# Editing a nanobody against a DUF488 domain-containing protein

The target is a DUF488 domain-containing protein from Thermodesulfobacteriota.

Target sequence: MSIENSFFSSKAPKERKVCIAKWHRNWSGPRAERFAPSDPNAVDWKAAYRKELESRFPTPSSLRLYLQEIEKRTPDPILCCFELNPEECHRRVLAAFIKENINLDVPEWNGRRHDGQFSLLP

Starting nanobody, numbered sequentially along the chain: QVQLQESGGGLVQAGGSLRLSCAGSGRTSDIASMAWFRQAPGKEREFVSSIIFSDSFTVYRDSVKGRFTIARDNAANAVYLQMNSLKPEDTAVYYCAAILEDEVYLYWGQGTQVTVSS

Folding the sequences together gives this model.
């Protein structure tokens, strides 16, 4: 299972993008609504979103089941929100939650720009 | 719509073993995952282990890895928890829980007491 994070306007392949934002009303692609925060603008939004995730996914297996559901519809999904800076986005809270519960790394998509060129190798 | 019944709890000496079982009744054909939780006196209920029925994917709390094994029973909608090398800190009420397909709701059993004496 390969899952990455990005933002909507990134150069990541559009067919792999999965919306995790509540308010992207014009998004016609796949959505992972259970990952969308109810109130992304709350003052303590990181802690509030973390508690939301814990409530929505009461066991590690429930989280993995949902990720498997997402991957069936969108192979190698890239979970996207609006913010360019991942530290300002709930996607980093989600990545930490996934790592803690099922030990799966969810890195930022980077296009494999290791030497300034796109690499076709793993 | 799903009822869960735990069994197999009891008193055991440290280093000993117990096997807990959880049997489901009712709408059991839709169970996607089953789990074990435990709650010691004065503490919050904590996750112990879970299994996904479709692929047998298992998760264990770090403190029980290598000592506890979750497995699906031959009855298909039941699980057991084999607990080996038990320690006094494993003393708790153990609860079975289930998640049905396309639901986020946990169905809970009544709990079974496990007491590990030193």
């Amino acid at each position: 299972m390969s899952i990455e994070n990005s933002f909507f306007s990134s150069k990541a392949p559009k067919e792999r993008k999965v919306c995790i934002a509540k308010w992207h009303r014009n998004w016609s692609g796949p959505r992972a609504e259970r990952f969308a925060p109810s109130d992304p603008n709350a003052v303590d939004w990181k802690a509030a979103y973390r508690k939301e995730l814990e409530s929505r996914f009461p066991t590690p297996s429930s989280l993995r089941l949902y990720l498997q559901e997402i991957e069936k519809r969108t192979p190698d999904p890239i979970l996207c929100c609006f913010e360019l800076n991942p530290e300002e986005c709930h996607r980093r809270v989600l990545a930490a939650f996934i790592k803690e519960n099922i030990n799966l790394d969810v890195p930022e998509w980077n296009g494999r720009r290791h030497d300034g060129q796109f690499s076709l190798l793993p | 719509q799903v009822q869960l019944q735990e069994s197999g709890g009891g008193l055991v000496q440290a280093g000993g073993s117990l096997r807990l079982s959880c049997a489901g009744s009712g709408r059991t054909s839709d169970i996607a995952s089953m789990a074990w939780f435990r709650q010691a006196p004065g503490k919050e209920r904590e996750f112990v282990s879970s299994i996904i029925f479709s692929d047998s994917f298992t998760v264990y709390r770090d403190s029980v890895k290598g000592r506890f094994t979750i497995a699906r029973d031959n009855a298909a909608n039941a699980v057991y928890l084999q607990m080996n090398s038990l320690k006094p800190e494993d003393t708790a009420v153990y609860y079975c829980a289930a998640i049905l397909e396309d639901e986020v709701y946990l169905y809970w059993g009544q709990g079974t007491q496990v007491t590990v004496s030193s």

All structures and binding outcomes here come from computer predictions rather than measurements.

## Trial 1: F57L

With F57L, the nanobody is predicted to bind much worse than the starting design. Its F57, in CDR2, rests against the target's R64, whereas the leucine variant cannot be placed reliably. An aromatic ring gives an arginine a broad surface to lie against, which the smaller, branched leucine probably cannot match. The starting design remains the current lead.

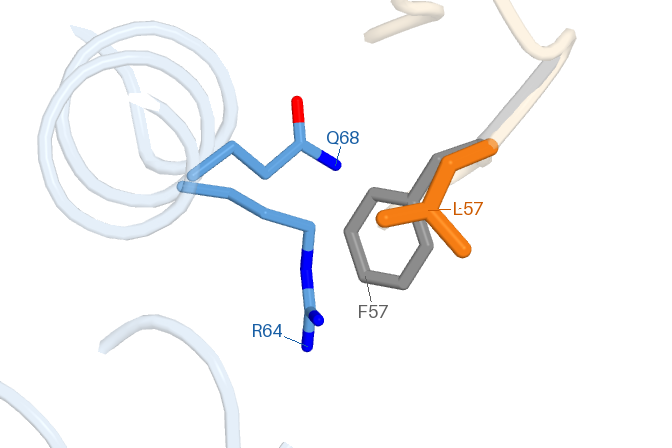
F57L beside target R64 and Q68, with the old side chain in gray, the new one in orange and target residues in blue. Each close-up shows one of several predicted models, with close polar atoms joined by dashes; the discussion ignores those that don't recur across predictions.

## Trial 2: L106Y

The modelled interaction gets far weaker with L106Y. The leucine, in CDR3, sits against P58 in a target loop, a simple nonpolar contact. Tyrosine is longer and more rigid and may not fit there, though the variant's position is too uncertain to show a clash. L106 stays.

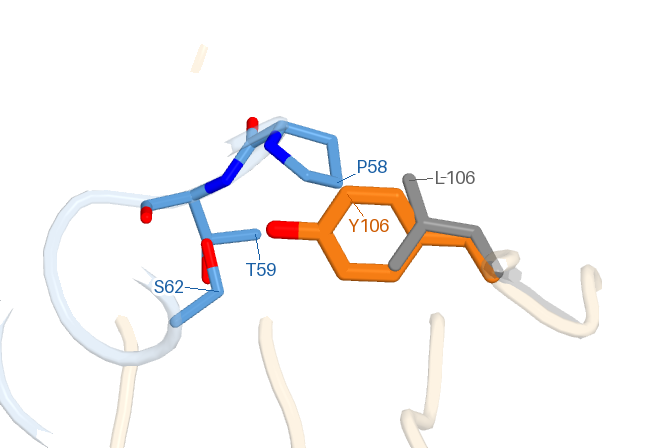
L106Y overlaid on the earlier pose, near target P58, T59 and S62.

## Trial 3: S33T

S33T is predicted to bind much worse. The binder's S33, in CDR1, only grazes target S61 and L65, yet adding one methyl group leaves no dependable binding arrangement. A residue with little contact can still matter: this one may have no spare room, or may help shape its loop. The edit is dropped.

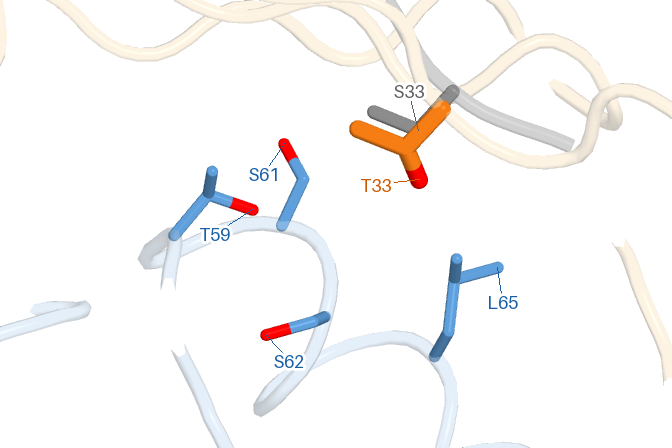
S33T overlaid on the earlier pose, near target T59, S61, S62 and L65.

## Trial 4: I52E + F57Q

Together, I52E + F57Q make the modelled interaction far weaker. In the current lead, these CDR2 residues cover one target helix, I52 against S61, R64 and L65, and F57 against R64. Glutamate and glutamine might look like good partners for an arginine, but no clear complex emerges. Losing two nonpolar surfaces at once could be the cause, though their effects cannot be separated. Neither edit is kept.

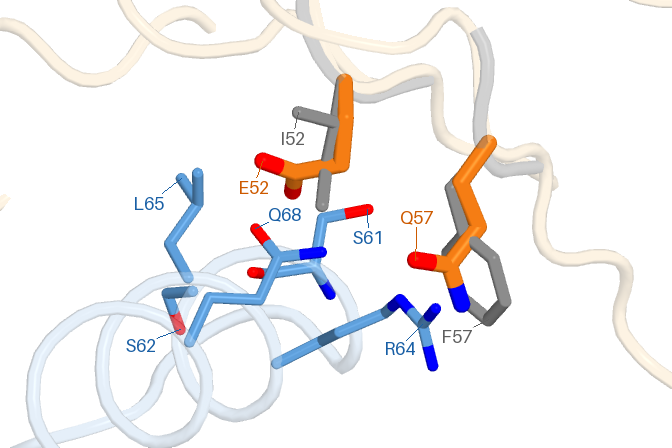
I52E + F57Q overlaid on the earlier pose, near target S61, R64, L65 and Q68.

## Trial 5: F57W + D102N

The variant carrying F57W + D102N is predicted to bind better. Where phenylalanine met only target R64, tryptophan also reaches target P60 and I102. Its larger ring system seems to preserve the arginine contact while covering more nonpolar surface, consistent with leucine faring poorly here.

The binder's own position 102, in CDR3, has no persistent target contact as either aspartate or asparagine. The contacts therefore point to W57, but removing a negative charge could also contribute. Both edits go into the current lead.

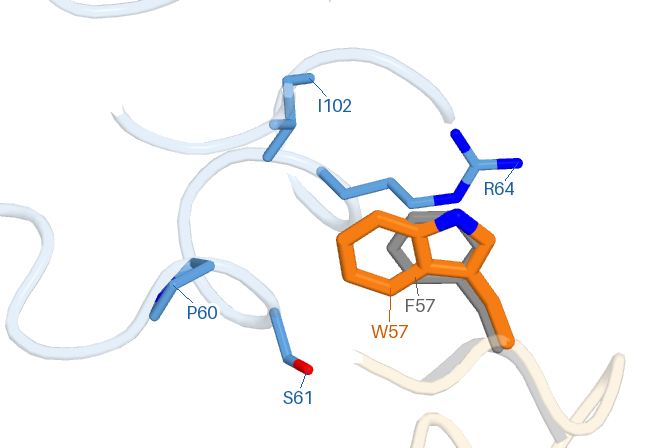
F57W beside target P60, S61, R64 and I102.

## Trial 6: S33T + S50T

Predicted binding falls sharply with S33T + S50T. The binder's S50, in CDR2, hydrogen bonds to target S61, which S33 also brushes. Threonine keeps the hydroxyl at both positions, but the variant finds no convincing placement. Since S33T was already damaging alone, this says little about T50. Both serines stay.

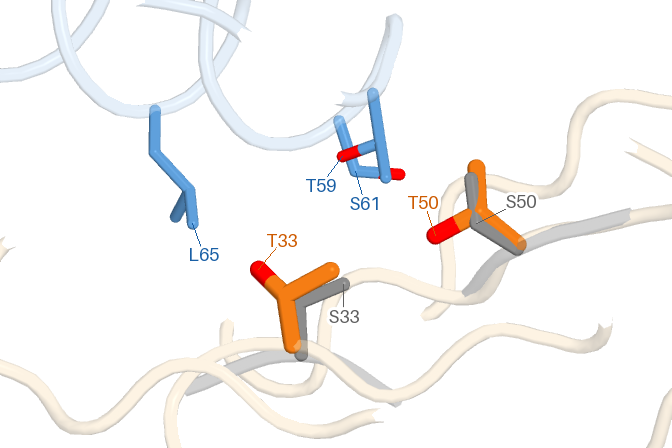
S33T + S50T overlaid on the earlier pose, near target T59, S61 and L65.

## Trial 7: S33I + I51Y

S33I + I51Y is predicted to bind far worse than the current lead. Both original residues make only glancing contact with target S61, as S33 does with L65, and the new contacts cannot be established. Isoleucine may crowd position 33, and tyrosine could disturb the base of CDR2. The pair is discarded.

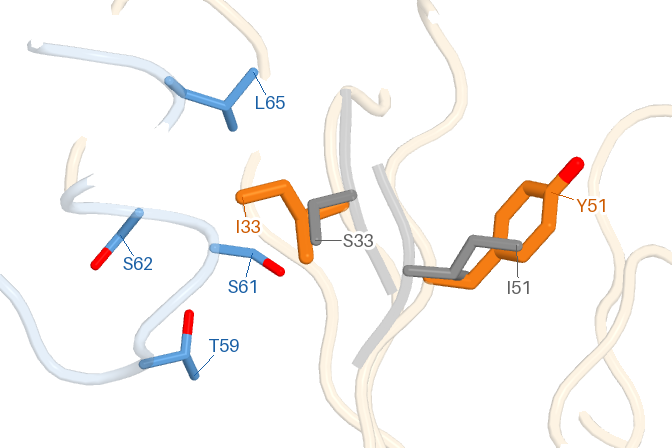
S33I + I51Y overlaid on the earlier pose, near target T59, S61, S62 and L65.

## Trial 8: I52F + V104H

With I52F + V104H, the modelled interaction gets much weaker. I52 lies against target S61, R64 and L65, while V104 in CDR3 meets target R34. Both compact side chains become rings, and the resulting complex is uncertain. Phenylalanine may be the wrong shape for the helix surface, or histidine a poor neighbour for R34. The current lead is unchanged.

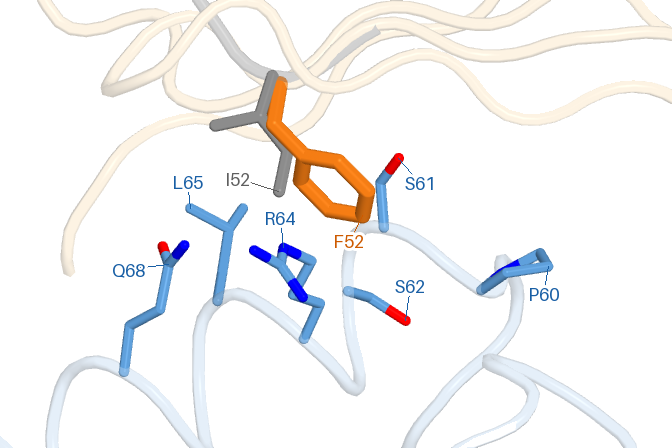
I52F overlaid on the earlier pose, near target S61, R64, L65 and Q68.

## Trial 9: V104Y

V104Y alone is predicted to bind much worse. The valine's contact with target R34 gives way to a complex that cannot be modelled with confidence. Tyrosine often pairs well with arginine, so the chemistry offers no obvious explanation, and neither do the contacts. The current lead keeps V104.

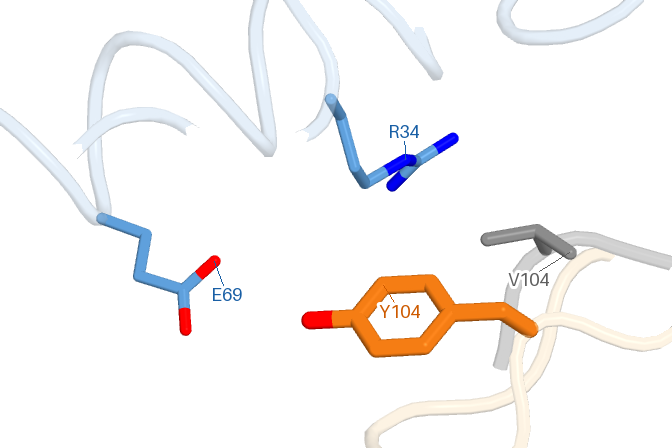
V104Y overlaid on the earlier pose, near target R34 and E69.

## Trial 10: S50L + D55G

The modelled interaction weakens greatly under S50L + D55G. These CDR2 edits remove two hydrogen-bonding side chains, S50 to target S61 and D55 to target Q68. Neither leucine nor glycine has a side chain that can replace such a bond, and the variant has no well-defined position on the target. Either loss could be responsible, and neither edit is carried forward.

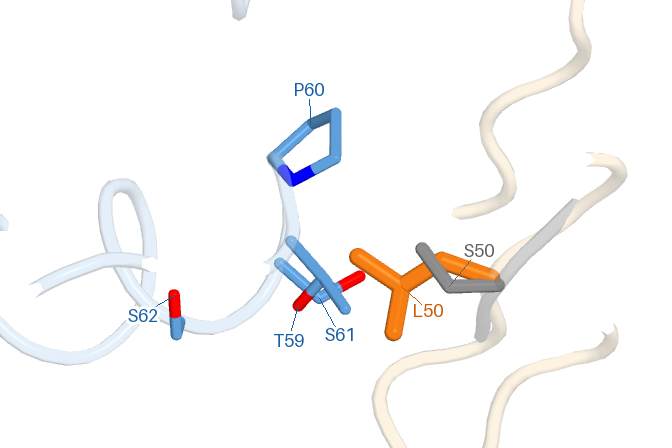
S50L overlaid on the earlier pose, near target T59, P60, S61 and S62.

## Trial 11: S33K + A35L

S33K + A35L gives a variant predicted to bind far worse. Both small CDR1 residues lie at the edge of contact, S33 with target S61 and L65, and A35 with target T59. Their larger replacements might hold the target away from the nanobody, but there is no trustworthy arrangement in which to check this. The small residues stay.

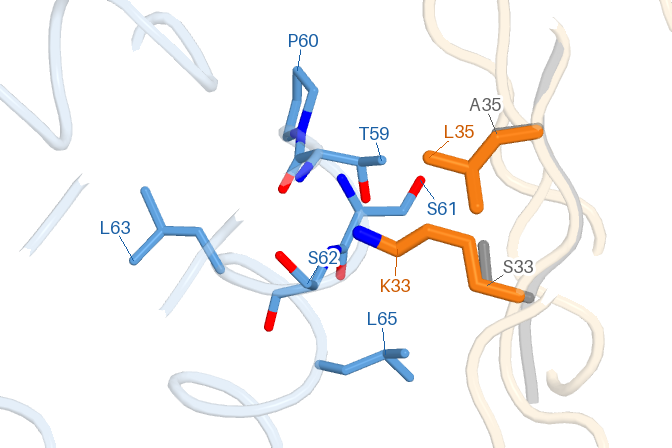
S33K + A35L overlaid on the earlier pose, near target T59, S61, S62 and L65.

## Trial 12: S50D

With S50D, the modelled interaction gets stronger. Serine already hydrogen bonded to target S61. Aspartate keeps that bond, adds one to the S61 backbone and fits closely against the residue. The binder's framework F47 loses a contact with target T59, but the balance is still favorable.

Target S61 lies at the start of a helix, where backbone NH groups lack their usual helical partners and a negative charge is often welcome. That probably explains why a short carboxylate suits this spot. As a single edit, S50D can take the credit, and it joins the current lead.

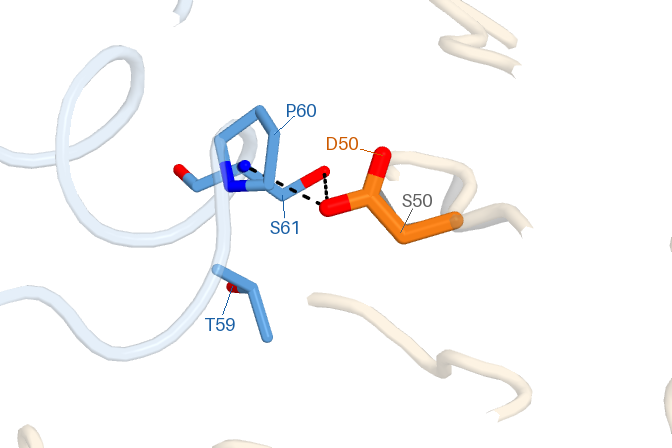
S50D beside target T59, P60 and S61.

## Trial 13: I52Q + V104Y

I52Q + V104Y is predicted to bind better. Isoleucine offered only nonpolar contact with target S61, R64 and L65. Glutamine still lies against L65, and its amide, which can both donate and accept, hydrogen bonds to R64 and Q68. Y104 meets target R34 as valine did, and the binder's D50 gains contact with target P60.

V104Y was strongly unfavorable in trial 9, when the binder had neither D50 nor Q52, so its effect may depend on how well CDR2 is anchored. The new hydrogen bonds make Q52 a plausible source of the gain, but it is never tested alone. Both edits enter the current lead.

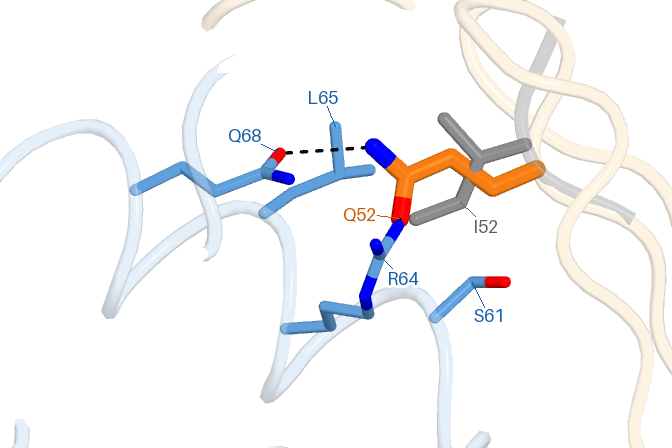
I52Q beside target S61, R64, L65 and Q68.

## Trial 14: S33R

The modelled interaction gets far weaker with S33R. Serine's light contact with target S61 and L65 is exchanged for a long, positively charged side chain, and no reliable complex results. Repulsion from target R64 is possible, but neutral threonine also fared badly, so limited space is the more general inference. S33 is retained.

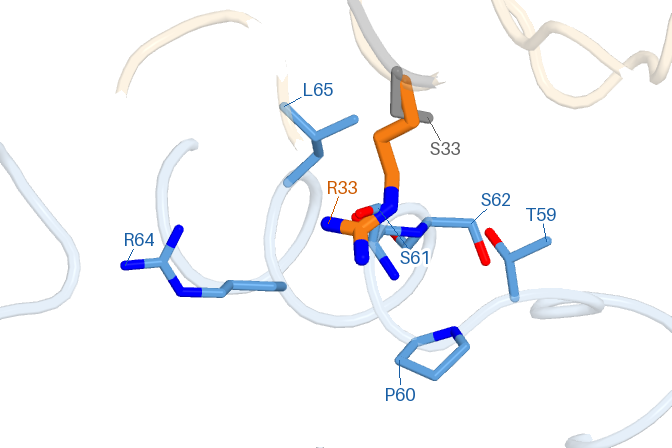
S33R overlaid on the earlier pose, near target S61, R64 and L65.

## Trial 15: D50G

D50G is predicted to bind much worse. Removing the side chain takes away its hydrogen bonds to target S61 and its close fit against P60 and S61, and the nanobody's placement becomes uncertain. Glycine may also loosen the local backbone. With trial 12, this suggests that position 50 is a polar anchor, and the current lead keeps its aspartate.

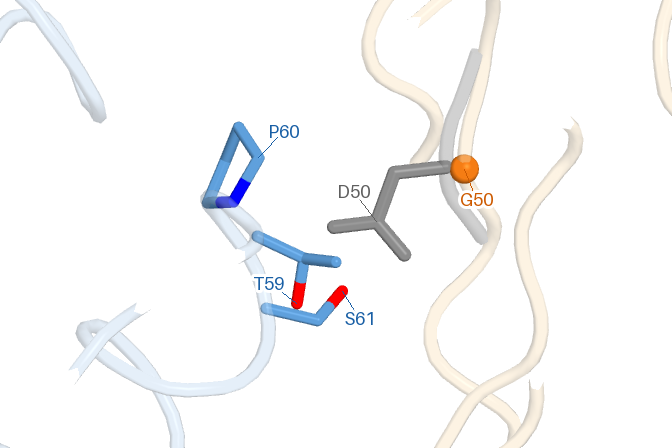
D50G overlaid on the earlier pose, near target T59, P60 and S61.

## Trial 16: D50L + Q52S

Combining D50L + Q52S makes the modelled interaction much weaker, with no clear binding geometry. Leucine is similar in size to aspartate but cannot form its hydrogen bonds to target S61. Serine is polar but probably too short to reach target R64 and Q68 as glutamine does. The blame cannot be divided between them, and both are dropped.

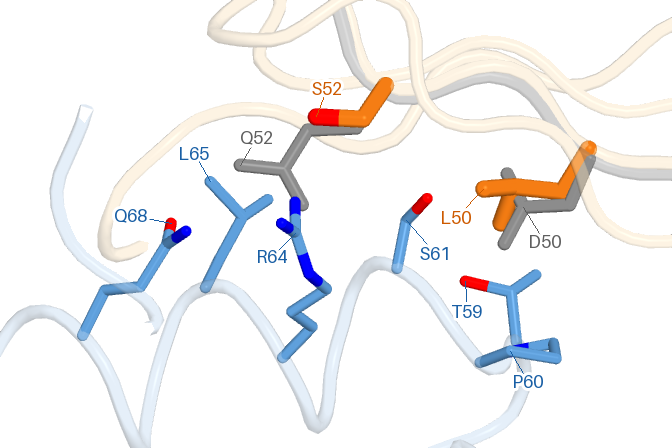
D50L + Q52S overlaid on the earlier pose, near target P60, S61, R64, L65 and Q68.

## Trial 17: S33E + N102G

The nanobody with S33E + N102G is predicted to bind far worse, and it sits differently on the target. Where S33 skimmed target S61 and L65, E33 hydrogen bonds to the S61 backbone, lies against S61 and R64, and forms a salt bridge with R64. Binder position 102 trades a faint contact with target E69 for one with Q68.

The glutamate's contacts look attractive, but they belong to a different arrangement and do not explain the loss. Its size may force the shift, or glycine may alter CDR3. Neither edit is kept.

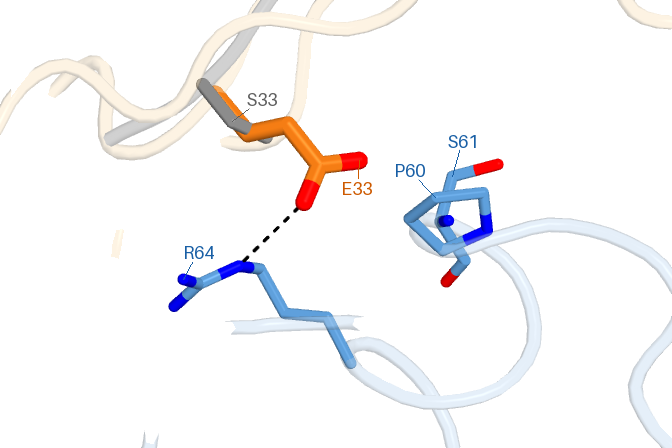
S33E near target P60, S61 and R64, with the previous binder overlaid on the new pose.

## The resulting design

The best design overall comes from trial 13 and carries S50D + I52Q + F57W + D102N + V104Y. It is predicted to bind far better than the start, with a confidently modelled interface.

Final sequence: QVQLQESGGGLVQAGGSLRLSCAGSGRTSDIASMAWFRQAPGKEREFVSDIQFSDSWTVYRDSVKGRFTIARDNAANAVYLQMNSLKPEDTAVYYCAAILENEYYLYWGQGTQVTVSS

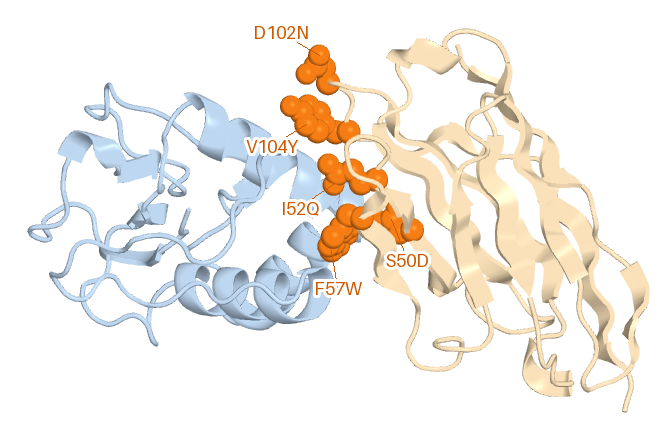
The final complex, with the target in pale blue, the binder in pale orange and side chains that differ from the start as orange spheres.

## What this target wants from a binder

The predictions favor a binder that engages the target helix from P60 to Q68 through CDR2. Position 50 does best with aspartate bonding to S61 and its backbone, and position 57 with a large aromatic spanning target P60, R64 and I102. The best design also has glutamine at 52, reaching R64 and Q68, and aspartate at 55, which now forms a salt bridge with R64.

Mostly nonpolar contacts surround these: binder A32 with target L65, F37 with T59, F47 and V59 with P60, I99 with S62, and L106 with P58. Of these, only L106 is edited, and it is favored over tyrosine. Y104 against target R34 is accepted alongside D50 and Q52 but has no demonstrated benefit of its own, and neither does N102.

The predictions argue against enlarging binder S33, since every variant that does so fares much worse. They also disfavor removing the hydrogen-bonding side chain at 50 or the aromatic ring at 57.